Student: Which surface of the target, an insect acylphosphatase, does this nanobody cover?

Target: MSSSSSSEEGLVRVDFKVFGRVQGVFFRKFTQKEGRTLGLRGYCRNTSEGTVAGVLEGPIAKVEQMKGWLQTVGSPQSRIDRAEFSLATPIPDYSFKGLFGIERTL

Starting nanobody: QVQLVESGGGLVQAGDSLRLSCAASGRTSSILYMGWFRQAPGKERERVASINVLTGTTDYADSVKGRFTISRDNAKRTLYLQMNTLKPEDTAVYYCAAFVPFSGLYWGQGTQVTVSS

Tutor: Mainly a helical stretch from I60 to V73, plus the loop and strand that follow. Numbering is sequential along each chain, not by an antibody scheme. All structures and outcomes here are computed predictions, untested by experiment.

Student: The first candidate is D59→F + L105→M. The binder's D59, in CDR2, touches target V73, and its L105, in CDR3, touches target Q71.

Tutor: The modelled interface improves greatly, making this the incumbent. F59 keeps the V73 contact, while M105 reaches both Q71 and T72. Phenylalanine plausibly suits a valine neighbour better than a charge does, but this pair alone cannot assign credit.

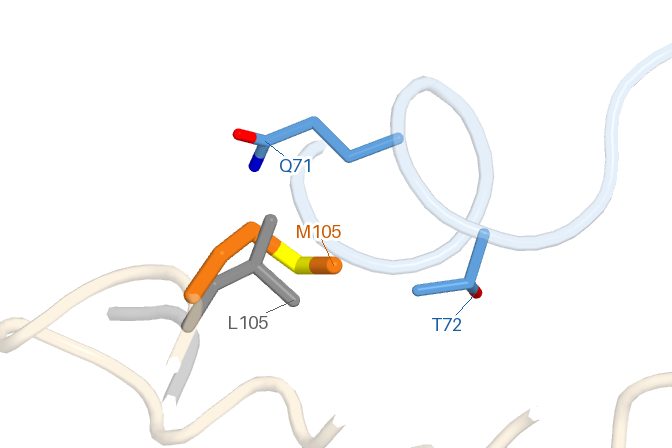
L105→M beside target Q71 and T72, with the old side chain gray, the new one orange and target residues blue. Dashes in these pictures mark polar contacts in a single prediction; the text follows the consensus of the predictions, so the two can differ.

Student: What about F102→L? This CDR3 residue rests against target I60 and E64, and its backbone hydrogen-bonds to E64.

Tutor: It is a better predicted binder and becomes the incumbent. Leucine retains all those contacts, so they don't explain the gain; perhaps it fits more easily.

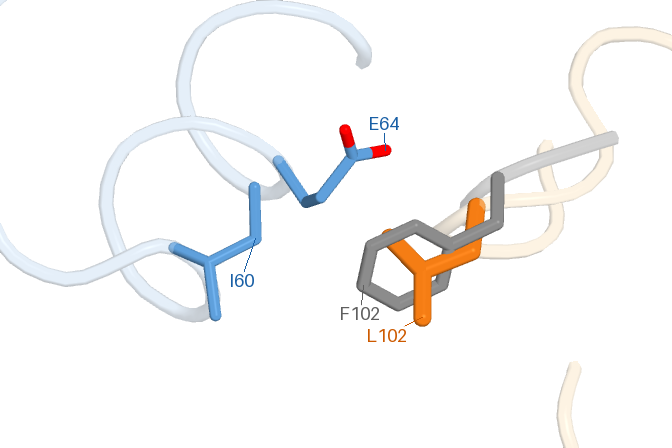
F102→L beside target I60 and E64.

Student: Then S50→D + L102→Y? S50, in CDR2, touches target T72 and hydrogen-bonds to its backbone; L102 meets I60 and E64.

Tutor: That comes out far behind in the prediction, with no reliable pose. Aspartate may face a backbone carbonyl it cannot pair with, or tyrosine may be too bulky; the effects are inseparable here.

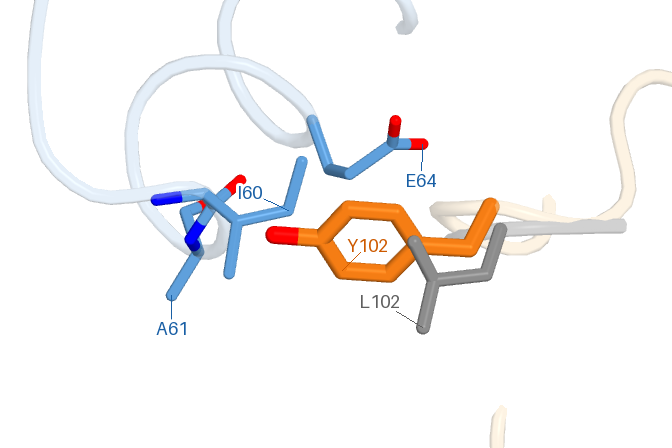
L102→Y laid onto the incumbent's pose, near target I60, A61 and E64.

Student: And F99→Y, where the CDR3 ring lies against target E64, K67 and G68?

Tutor: This swap is predicted to be deleterious. Tyrosine hydrogen-bonds to E64 and touches K67, G68 and Q71. The new bond may not repay the cost of stripping water from its polar partners.

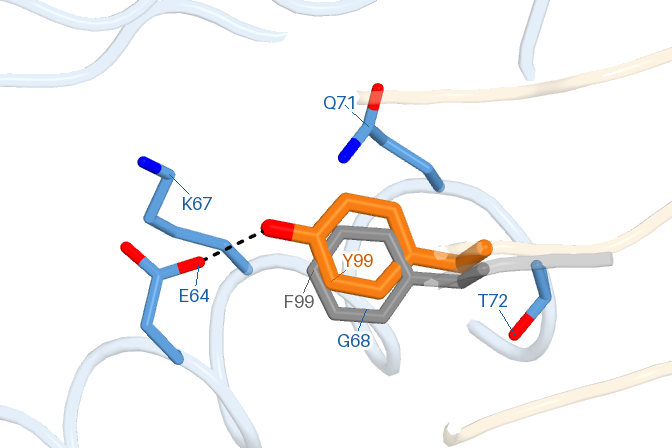
F99→Y among target E64, K67, G68, Q71 and T72.

Student: How does S50→Y + M105→Q fare? Both original residues contact target T72, and M105 also meets Q71.

Tutor: The modelled interface deteriorates sharply, and no dependable pose emerges. Tyrosine could crowd serine's small space, or glutamine could be too polar to replace methionine.

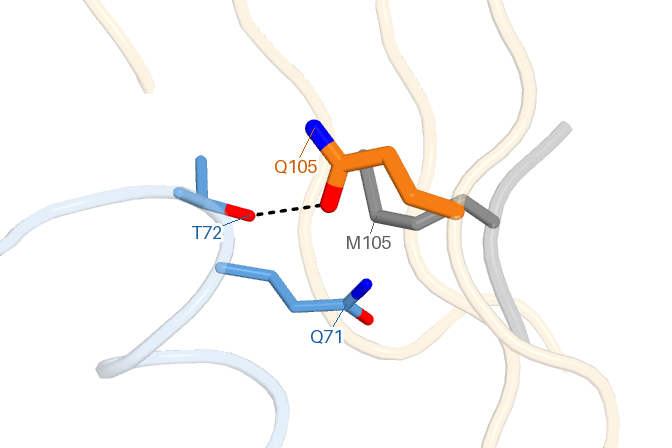
M105→Q beside target Q71 and T72.

Student: Suppose F59→D alone restores the aspartate against target V73.

Tutor: It is expected to be a much weaker binder. D59 still touches V73, and binder Y33 gains a hydrogen bond to the backbone of target Q65. Phenylalanine evidently matters, probably because a carboxylate is costly beside a nonpolar side chain.

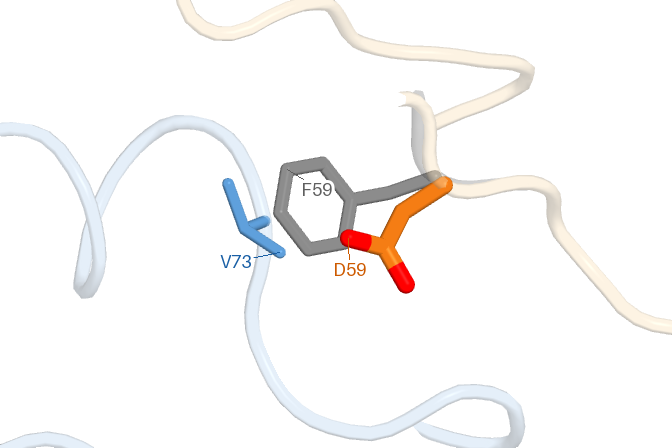
F59→D beside target V73.

Student: What of F59→D + M105→L, changing the residues over target V73 and over Q71 and T72?

Tutor: This is a far poorer predicted binder than the incumbent. D59 stays on V73, L105 reaches only Q71, and binder S50 no longer packs against T72. Aspartate alone already causes a large drop, so leucine need not be responsible.

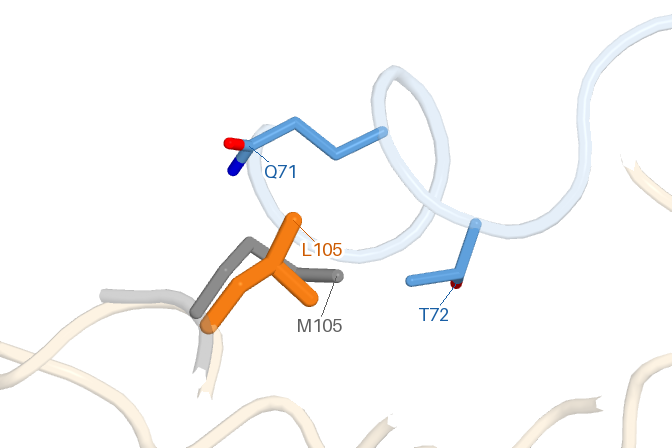
M105→L beside target Q71 and T72.

Student: Does M105→S alone change much, given methionine's contacts with target Q71 and T72?

Tutor: It falls far behind in the prediction and cannot be placed with confidence. Serine is probably too short and polar to cover that patch.

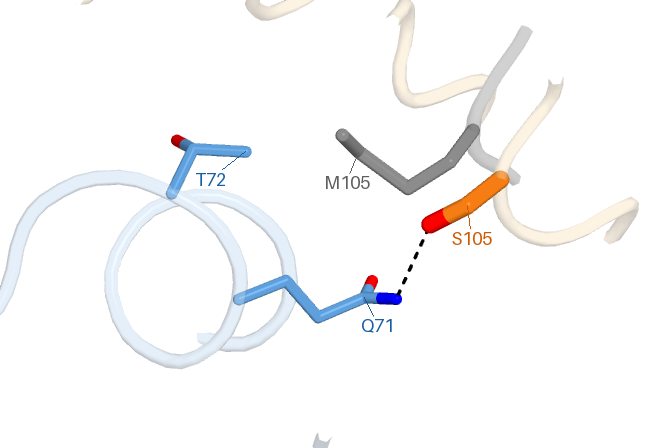
M105→S beside target Q71 and T72.

Student: In CDR1, Y33 spans target G68, W69, T72 and V73. What does Y33→Q do?

Tutor: The swap is predicted to be strongly deleterious, leaving no trustworthy pose. Glycine has no side chain, so G68 likely offers a shallow hollow that a flat ring fills better than glutamine.

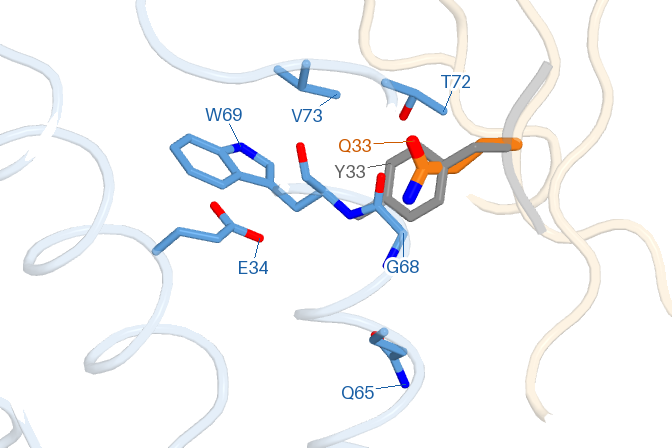
Y33→Q laid onto the incumbent's pose, near target G68, W69, T72 and V73.

Student: And Y33→M, putting a nonpolar chain on that same patch?

Tutor: Again the modelled interface deteriorates greatly. Methionine touches G68 and T72 but loses W69 and V73, suggesting that the ring's breadth matters beyond hydrophobicity.

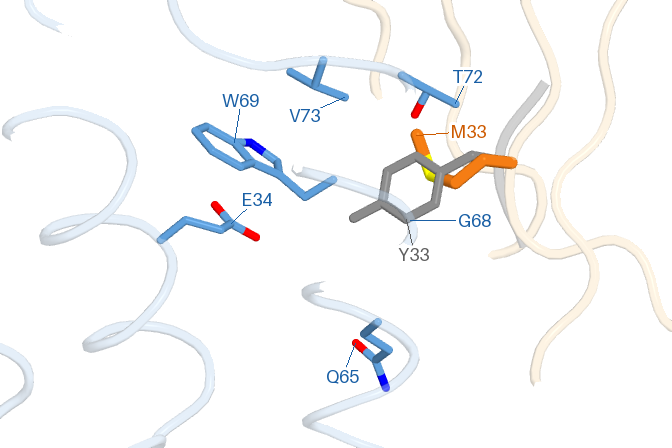
Y33→M near target G68, W69, T72 and V73.

Student: What about M105→L by itself, at target Q71 and T72?

Tutor: It is predicted to be neutral, so the incumbent stays. Leucine only grazes both residues, yet a sizeable nonpolar chain seems sufficient. The first candidate's gain therefore appears to come mostly from F59.

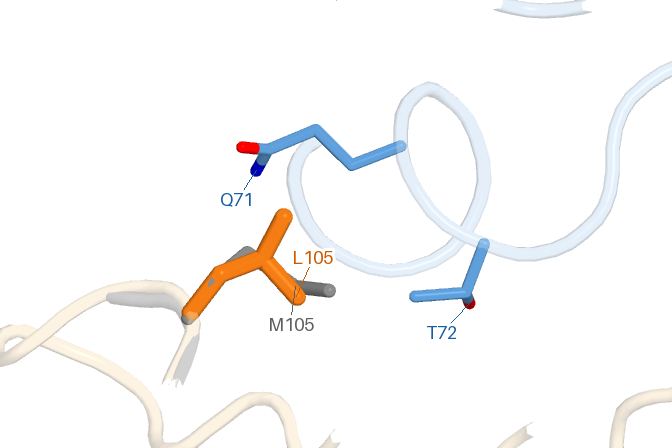
M105→L beside target Q71 and T72.

Student: How about Y33→R, replacing the ring over target G68, W69, T72 and V73?

Tutor: Expect a far weaker binder, with no credible pose. Arginine probably cannot reproduce the ring's packing, and it brings charge to a largely nonpolar patch.

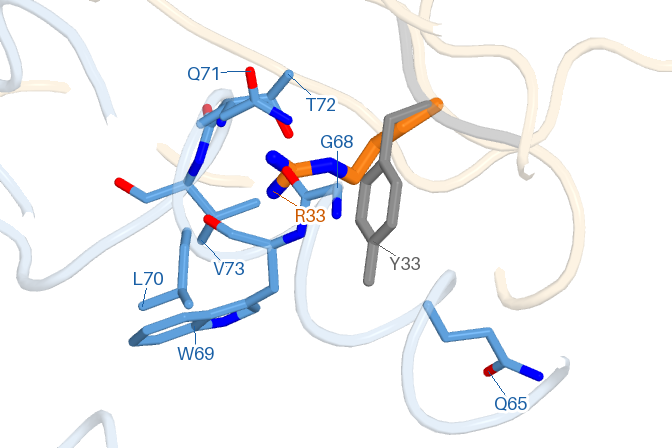
Y33→R laid onto the incumbent's pose, near target G68, W69, T72 and V73.

Student: Consider F59→I, exchanging the ring on target V73 for a branched chain.

Tutor: That is a poorer predicted binder. Isoleucine touches V73 and also P76, while binder D62 loses its packing against P76. The contacts don't clearly explain the decline; a flat ring may cover valine better.

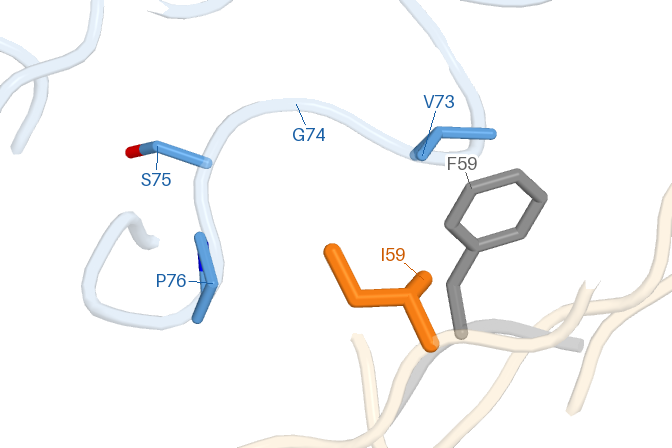
F59→I near target V73, G74, S75 and P76.

Student: And F59→S, at that same V73 contact?

Tutor: It comes out behind in the prediction, though less severely than aspartate. Serine scarcely reaches V73, and binder R47 loses its hydrogen bond to the backbone of target S75. Losing the ring seems costly, and adding negative charge costlier still.

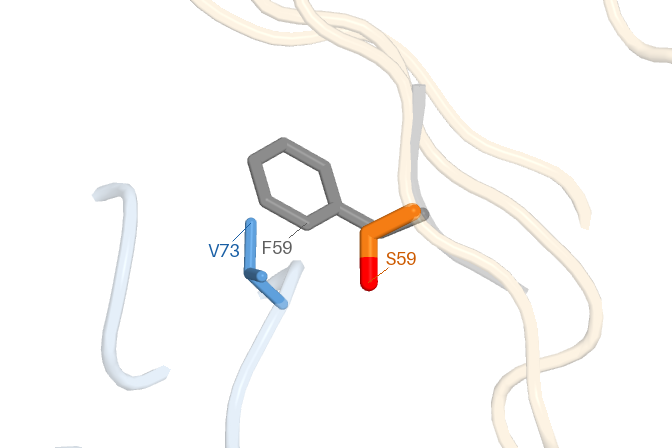
F59→S beside target V73.

Student: What happens with P101→A? This CDR3 proline lies against target E64.

Tutor: The swap is predicted to be beneficial, giving a new incumbent. Alanine only brushes E64, but binder L32 now meets E64 and binder F99 reaches Q71. Removing proline's backbone constraint may let the neighbouring residues settle against the helix.

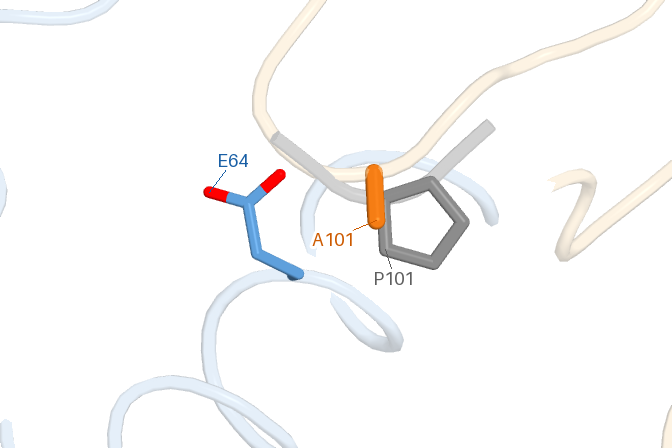
P101→A beside target E64.

Student: Then L32→Q + L102→T? L32, in CDR1, touches target E64 and Q65; L102 touches I60 and E64.

Tutor: The modelled interface deteriorates badly, with no convincing pose. Both swaps make a leucine site polar, possibly sacrificing packing, but neither can be blamed individually.

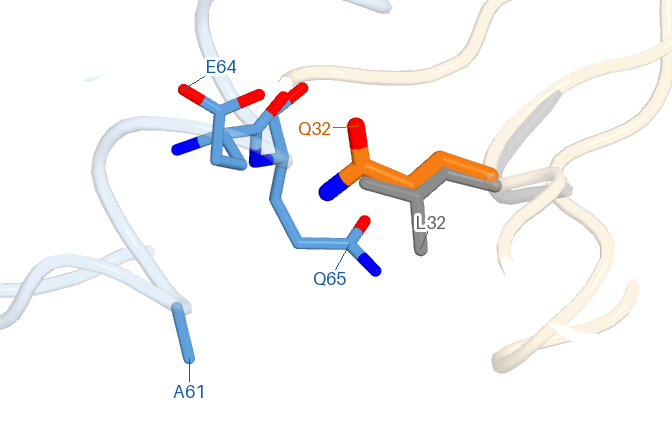
L32→Q laid onto the incumbent's pose, near target A61, E64 and Q65.

Student: And L32→R + L102→N, at those same contacts with target I60, E64 and Q65?

Tutor: It too is expected to be a much weaker binder, and its placement is unresolved. Arginine might in principle pair with E64, but the result suggests that at least one of these sites needs nonpolar packing.

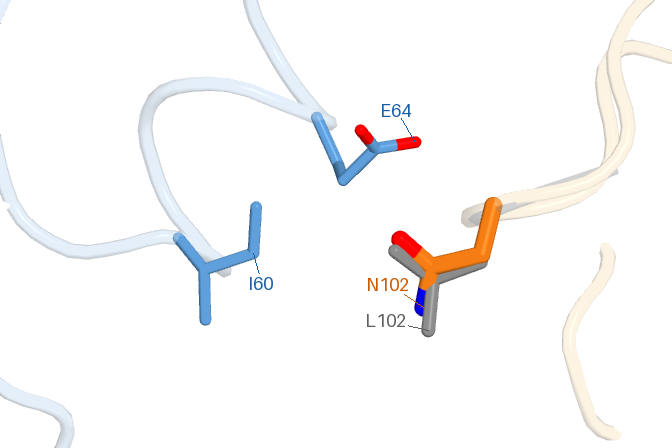
L102→N laid onto the incumbent's pose, near target I60 and E64.

Student: Which design is best overall?

Tutor: The one carrying D59→F + P101→A + F102→L + L105→M. It comes out far ahead of the start in the prediction, with a confidently modelled interface.

Final nanobody: QVQLVESGGGLVQAGDSLRLSCAASGRTSSILYMGWFRQAPGKERERVASINVLTGTTFYADSVKGRFTISRDNAKRTLYLQMNTLKPEDTAVYYCAAFVALSGMYWGQGTQVTVSS

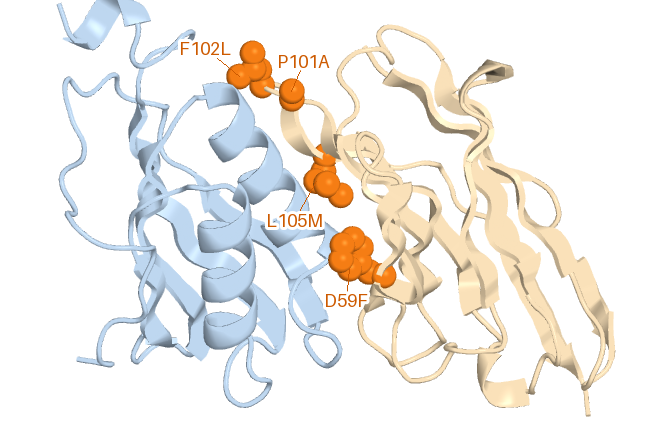
The whole final complex, with the target pale blue, the binder pale orange and side chains that differ from the start as orange spheres.

Student: So what does this target want from a binder?

Tutor: The predictions favor nonpolar cover along its helix. Keep the binder's rings: Y33 over target G68, W69, T72 and V73, F59 on V73, and F99, without an added hydroxyl, over K67 and G68. Binder position 102 prefers leucine to phenylalanine, 101 prefers alanine to proline, and 105 takes methionine or leucine.

Binder L32 and S50 look worth keeping, though they change only in pairs, as does the unaltered R47, which hydrogen-bonds to the target backbone at V73, S75 and P76. Above all, the predictions argue against aspartate at binder position 59, serine at 105 and losing the ring at 33.